The target is a MarR family transcriptional regulator: MTDDELDQEAVATLRGAVLRLGRRLRYQTSGDADLSATELAVLGRIGLCGPMAPSALARAEHVKPPSMTKVIESLQERGLVRRDPHPTDGRQCLISRTEAGESFVAKTRAQRTAWLAAHLAELDPVDRQALLAAAPALQRLADLP

The starting design is a 92-residue minibinder: SLDKARRKAYRKFRRRSRKHLRKARRELRKALGGSEDDPEVEEILDNMVENQVIQVFIVLLKGGSYKEAVKAIRKTMRQQLKNIKEYLELYY

Backbone model:
């Protein structure tokens, strides 16, 4: 009987804990690089898809071309992206992540991992092991349609 | 002009490689987990496929063979598959 019915209080607790922990992890990147949401999304899109033209970035982020130009200029001023020649259209460029942009993403990942590891170390060993053992299941849950 | 010749070569290559690009798109969609009707997933896939074609075109510009260009599609797709989890984790 109870195996077929989810405990609604436990589900709500899980939802809240995941959301709160996720927020705390995201904040581990706000210190030195105060990027806007759009700036961060541009770095992510380029990392995912590879180099992209400014027009493609504007479409992807649902902003007008002048707004995307300012975002790209900000990222370029910070040294996180660069402009390269477009191979098929000399009137356009491709926006790529620089080595500094790659390092920023890598440092962000490392900072989040270190923060989580330090906080897991403060937990009771039983809880720590349970959370680590559950990580693959959480990943599968997040990957469901 | 040079831009005209490059665009003509790009269109020709895209047509010859259509089967490989469609296969890569299906694999990437499966990894992203979205439905075929999700406009955001389709936009991401469009950008990924365009980057695959650009990388292949760079191979051809450097004198590479068509076979090497097709391998570039697969190599780019594998890197994109590895990057999907990082993207979702970092920015969502």
């Amino acid at each position: 009987m109870t195996d077929d019915e989810l405990d609604q209080e436990a589900v709500a607790t899980l939802r809240g804990a995941v959301l709160r922990l996720g927020r705390r992890l995201r904040y581990q990147t706000s210190g030195d690089a105060d990027l806007s949401a759009t700036e961060l999304a541009v770095l992510g899109r380029i990392g995912l898809c590879g180099p992209m033209a400014p027009s493609a970035l504007a479409r992807a982020e649902h902003v007008k071309p002048p707004s995307m130009t300012k975002v790209i200029e900000s990222l370029q001023e910070r040294g996180l992206v660069r402009r390269d020649p477009h191979p098929t259209d000399g009137r356009q460029c491709l926006i790529s992540r620089t080595e500094a942009g790659e390092s920023f993403v890598a440092k962000t990942r490392a900072q989040r991992t270190a923060w989580l590891a330090a906080h897991l170390a403060e937990l009771d060993p039983v809880d720590r092991q349970a959370l680590l053992a559950a990580a693959p299941a959480l990943q599968r849950l997040a990957d469901l349609p | 002009s040079l831009d005209k010749a490059r665009r003509k070569a790009y269109r020709k290559f895209r047509r010859r490689s259509r089967k490989h690009l469609r296969k890569a798109r299906r694999e990437l969609r499966k990894a992203l987990g979205g439905s075929e009707d999700d406009p955001e997933v389709e936009e991401i896939l469009d950008n990924m496929v365009e980057n695959q074609v650009i990388q292949v075109f760079i191979v051809l510009l450097k004198g590479g063979s068509y076979k090497e260009a097709v391998k570039a599609i697969r190599k780019t797709m594998r890197q994109q598959l590895k990057n999907i989890k990082e993207y979702l984790e970092l920015y969502y």

The site centres on a target helix bearing G44, R45, L48 and C49, the loop after it, and a second loop around P87 and T88. Binder helices 2 and 3 cover most of it. All structures and outcomes here are computed, not measured.

## Variant 1

Problem: Do P39E and Y91F push the binder's predicted affinity up or down?

Solution: Up. Near the binder's C-terminus, Y91 touches only target G44, whereas F91 also reaches L40 and A41. Shedding the hydroxyl plausibly suits this nonpolar patch. Binder N47 also gains a hydrogen bond to target R45. Position 39 makes no lasting contact, but neither edit is tested alone. Both carry forward.

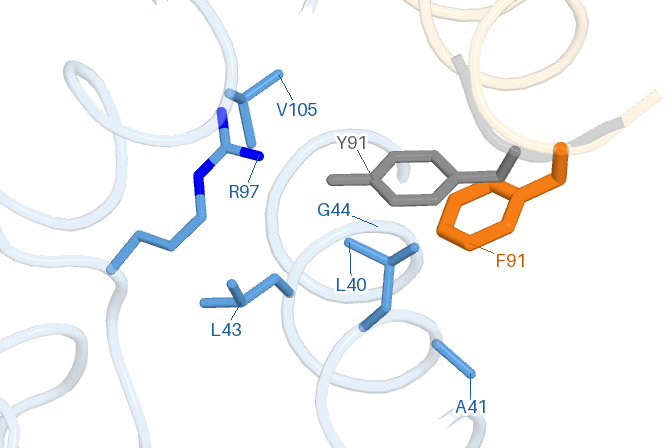
Y91F among target L40, A41, L43 and G44, with the old side chain gray, the new one orange and target residues blue. Dashes in these pictures mark polar contacts in a single prediction; a bond that most other predictions lack is treated as absent in the text.

## Variant 2

Problem: Explain briefly how L2H and E89R change predicted binding.

Solution: They erode it. On helix 3, E89 forms a salt bridge with target R109, while R89 sets one positive charge beside another. Repulsion is the likely cost, since position 2 stays clear of the target.

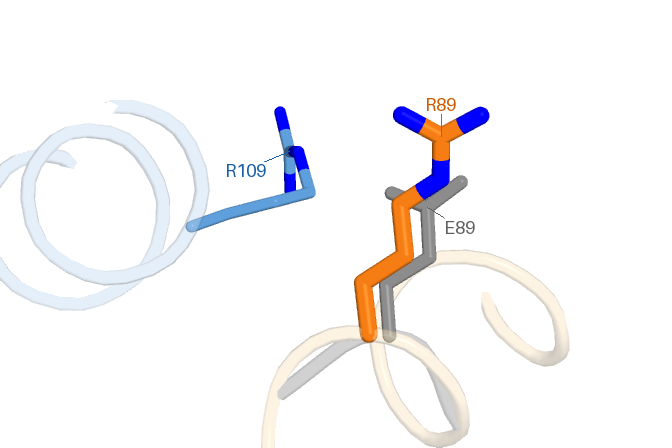
E89R beside target R109, with the old binder laid onto the new pose.

## Variant 3

Problem: Which direction does modelled affinity move with E43I and N47L?

Solution: Downward. On helix 2, I43 rests against target A60, which E43 only grazes. L47 touches more target residues than N47 but cannot keep its hydrogen bond to target R45. The added nonpolar contact apparently fails to repay that loss.

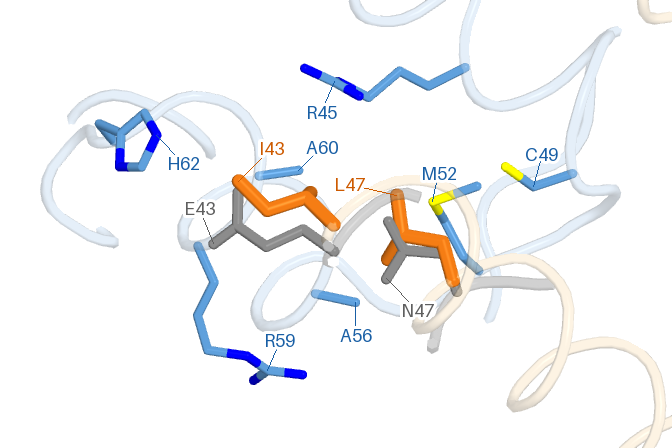
N47L and E43I near target R45, C49, M52, A56 and A60.

## Variant 4

Problem: Is predicted binding lower or higher after M48E and I54V?

Solution: Far lower. In the running best, these helix 2 residues cover nonpolar surfaces: M48 meets target L48 and C49, and I54 meets target P87 and L94. The variant cannot be placed reliably, so a buried charge and a shortened side chain are only suspected causes.

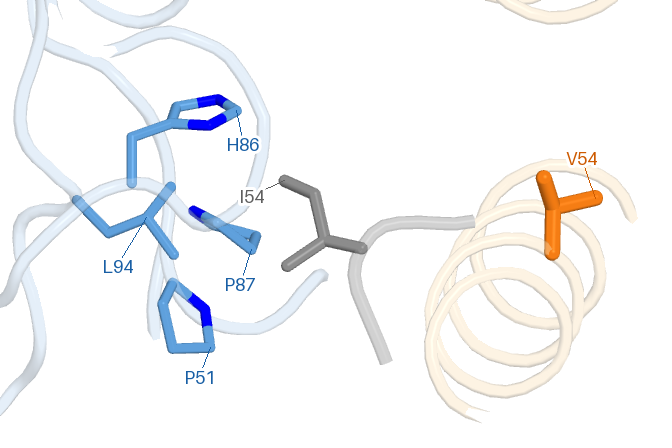
I54V near target P87 and L94, with the variant laid onto the earlier design's pose.

## Variant 5

Problem: In your opinion, does E86L push computed affinity up or down?

Solution: Down. E86, on helix 3, lies against target V105 and R109, and leucine retains only the R109 contact. It also removes a negative charge that may suit this arginine-rich region.

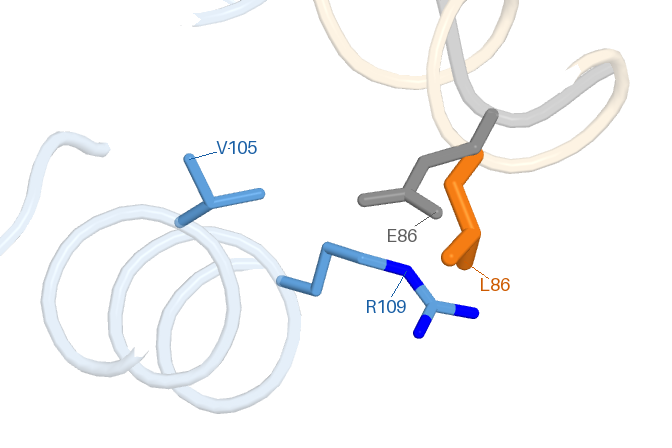
E86L beside target V105 and R109.

## Variant 6

Problem: Say how D3S and F91E change modelled binding.

Solution: They erode it severely. On helix 1, S3 removes a negative charge near target D89 and hydrogen bonds to the target's G90 backbone. E91, however, abandons the ring's contacts with target L40, A41 and G44. The binder shifts, losing hydrogen bonds from its N47 and Q80. The missing ring is the likelier cause.

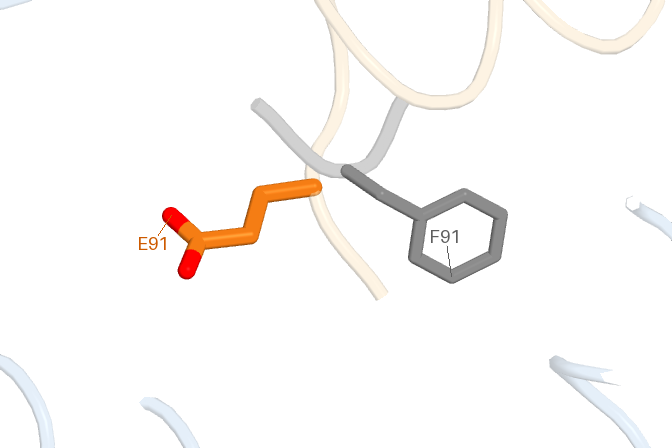
F91E, with the old binder laid onto the new pose and no target residue near enough to draw.

## Variant 7

Problem: Which way does predicted affinity move with R6E and N83V?

Solution: Steeply downward. In the running best, R6 on helix 1 touches target T88, while N83 on helix 3 meets target L48 and hydrogen bonds to the target's G47 backbone. Valine's side chain cannot make that bond, but without a dependable pose the blame remains uncertain.

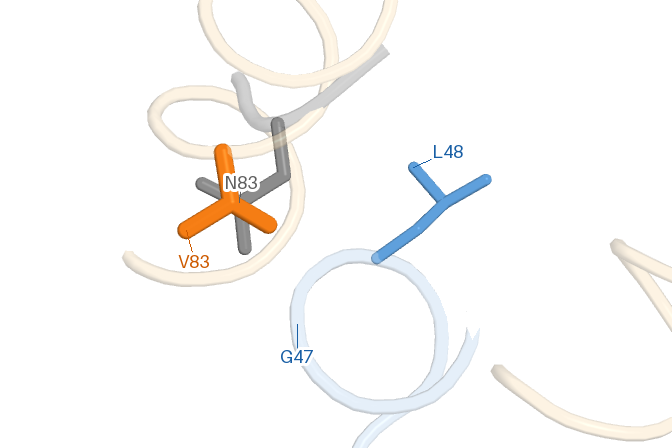
N83V beside target G47 and L48.

## Variant 8

Problem: Is binding expected to be lower or higher after N47F and N83H?

Solution: Lower. H83 keeps the bond to target G47 and adds others to R97 and E102, but leaves target L48. F47 reaches target A56 and forfeits the R45 hydrogen bond. That loss echoes variant 3, though binder E86 now also sits near the like charge of target E102.

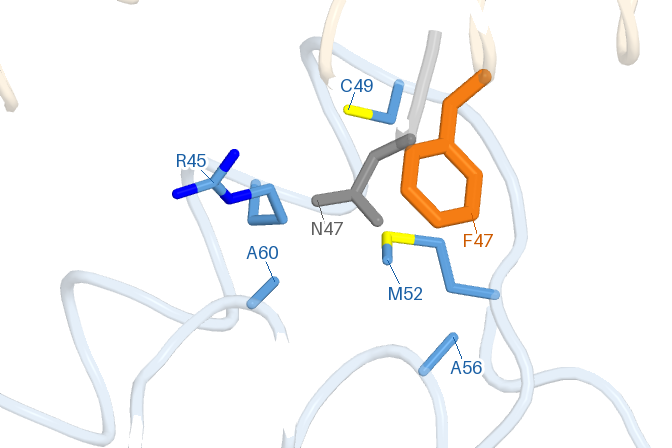
N47F among target R45, C49, M52 and A56.

## Variant 9

Problem: Would you say I54R pushes predicted affinity up or down?

Solution: Down. Arginine still lies against target P87 and L94 and adds a hydrogen bond to the target's P51 backbone. Meanwhile, binder N51 loses its own bond to that backbone and its contact with target G50. The new bond seems to displace a more useful arrangement.

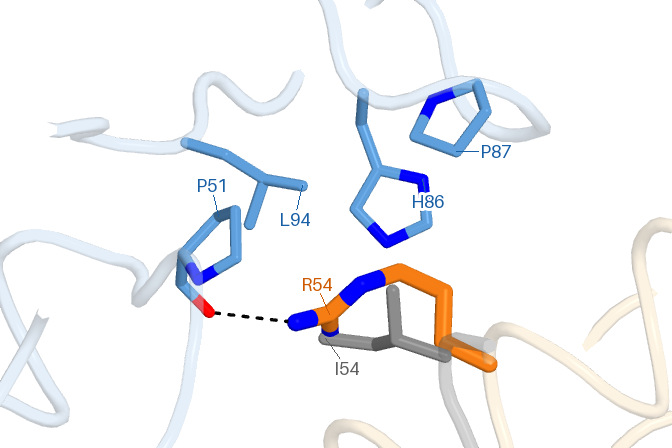
I54R among target P51, H86, P87 and L94.

## Variant 10

Problem: Explain briefly how I44Q and E86D change computed binding.

Solution: They erode it greatly. I44, on helix 2, sits against target R45 and L48, and E86 against target V105 and R109. Making the first polar and the second shorter could weaken both patches, though no trustworthy pose emerges to confirm this.

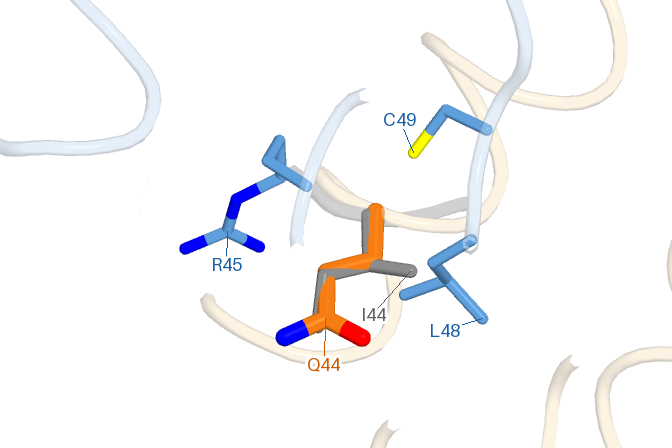
I44Q near target R45, L48 and C49.

## Variant 11

Problem: Which direction does modelled affinity move with E43S and Y92Q?

Solution: Upward. E43 only brushes the target, whereas the smaller serine hydrogen bonds to target R45. Binder F91 also gains contact with target L43, although binder E89 loses its salt bridge. The terminal position 92 has no steady partner, so serine is the more visible contributor, without being isolated. Both edits join the running best.

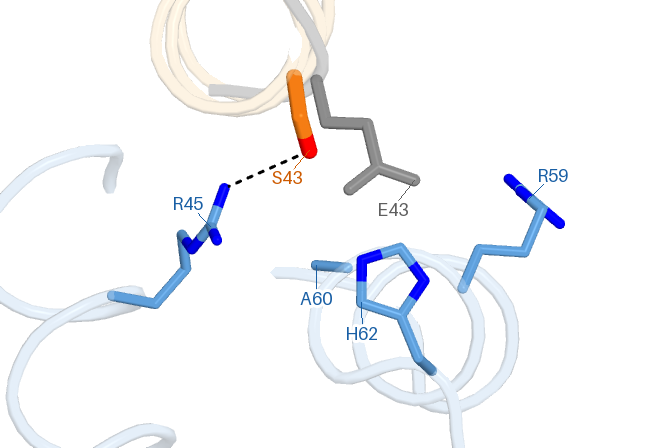
E43S near target R45, R59, A60 and H62.

## Variant 12

Problem: Is predicted binding lower or higher after R6F and S43D?

Solution: Neither; it is essentially the same. F6 settles against target T88, where R6 had only skimmed target P87. D43 loses the hydrogen bond to target R45 despite its complementary charge, and binder E89 regains its salt bridge. Gains and losses may cancel, and neither edit is kept.

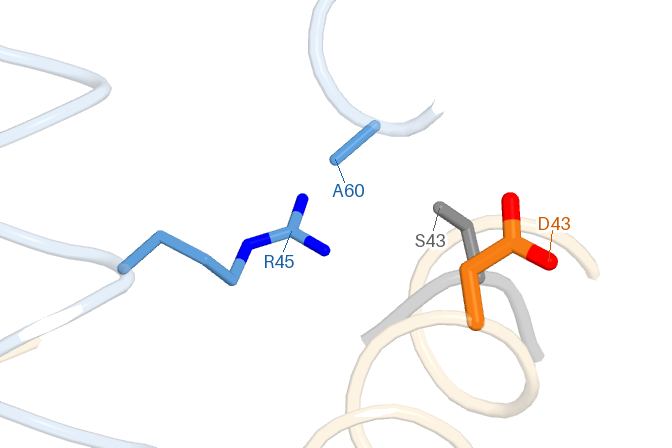
S43D beside target R45 and A60.

## Variant 13

Problem: Do you think M48Y pushes computed affinity up or down?

Solution: Down. Methionine fits against target L48 and C49, while tyrosine leaves the first and scarcely reaches the second. A flexible nonpolar chain probably follows this surface better than a rigid ring.

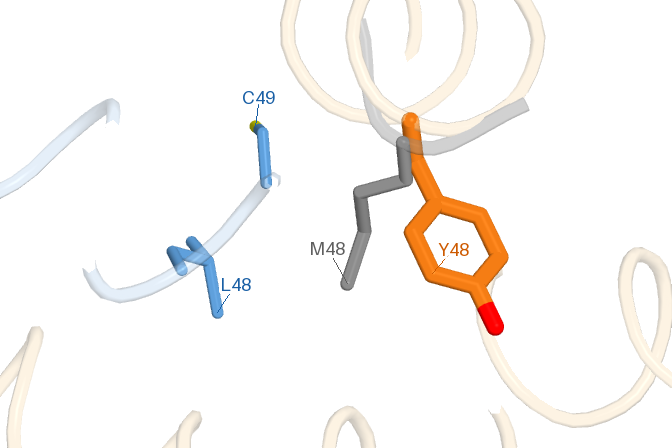
M48Y beside target L48 and C49.

## Variant 14

Problem: Describe how V56G changes predicted binding.

Solution: It boosts binding in the model. Neither residue at this helix 2 position makes lasting target contact. Binder R7 newly touches target T88, but the contacts do not really explain the gain. The edit carries forward.

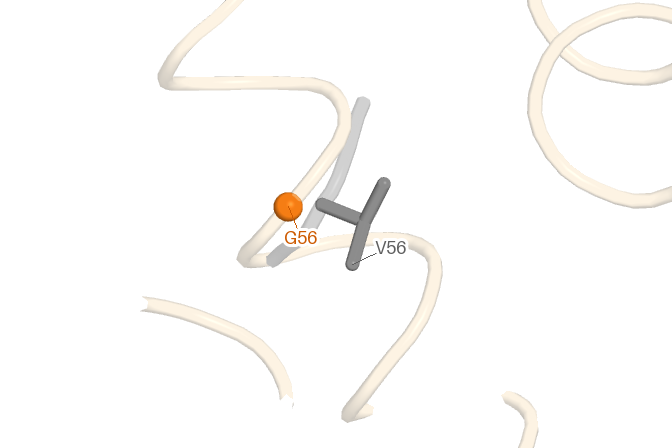
V56G, with no target residue near enough to draw.

## Variant 15

Problem: Which way does expected affinity move with Y87Q and E89I?

Solution: Downward. On helix 3, Y87 covers target G44 and L48, and glutamine gives up both. Binder F91 also loses target L40. E89 is by now a marginal contact and I89 makes no steady one, so the lost ring probably matters more.

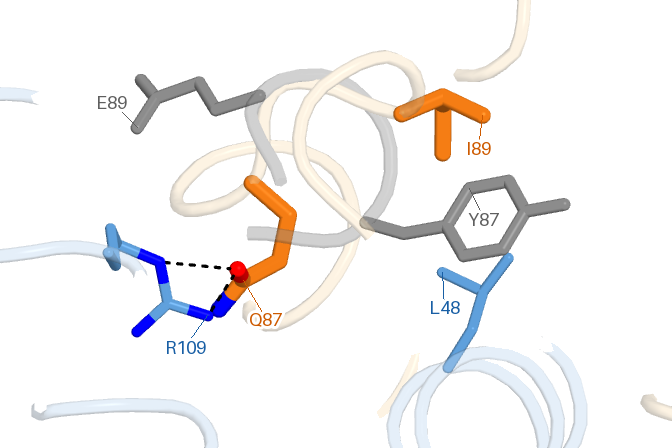
Y87Q and E89I with target L48 and R109, the old binder laid onto the new pose.

## Variant 16

Problem: Is modelled binding lower or higher after N51D and E86F?

Solution: Much lower. On helix 2, D51 stays against target C49 and G50 but lacks the amide donor for the target's P51 backbone. F86 touches target R109, giving up glutamate's salt bridge with target R97 and contact with V105. Binder S43 loses its hydrogen bond too. Either edit could be responsible.

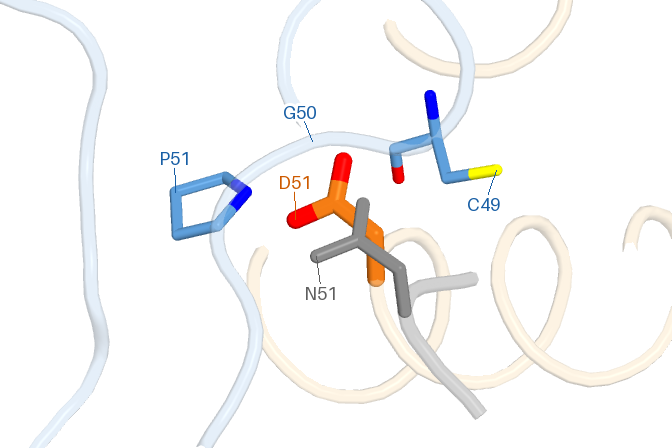
N51D beside target C49, G50 and P51.

## What the target wants

The overall best is variant 14, which carries P39E, E43S, V56G, Y91F and Y92Q and is predicted to bind far better than the start: SLDKARRKAYRKFRRRSRKHLRKARRELRKALGGSEDDEEVESILDNMVENQVIQGFIVLLKGGSYKEAVKAIRKTMRQQLKNIKEYLELFQ

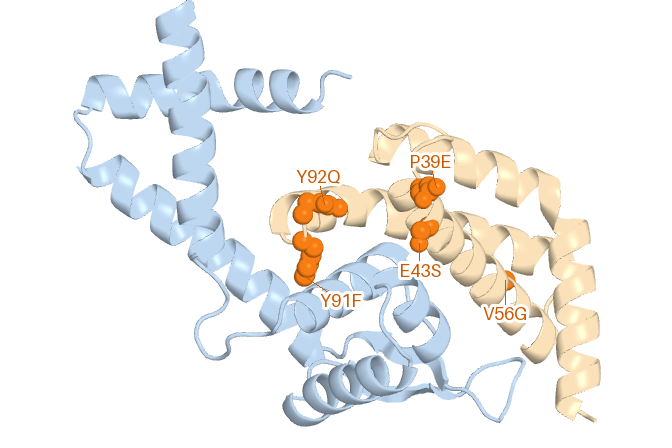
The final complex, with the target pale blue, the binder pale orange and side chains that differ from the start as orange spheres.

The predictions favor nonpolar cover for the target helix: binder I44, a flexible M48 and an aromatic Y87 around target L48, with binder F91 on target L40, L43 and G44. Binder I54 extends that cover to target P87 and L94.

Around this core, they favor compact, neutral hydrogen-bonding side chains. Binder S43 and N47 engage target R45, while binder N51, Q80 and N83 bond to the target backbone. Glutamate suits binder position 86, near target R97 and R109.

They disfavor tyrosine at binder position 48, arginine at 54 and leucine at 86. Paired edits suggest, less directly, avoiding negative charge at 48, 51 and 91, positive charge at 89, glutamine at 44 and 87, and nonpolar replacements for N47 and N83.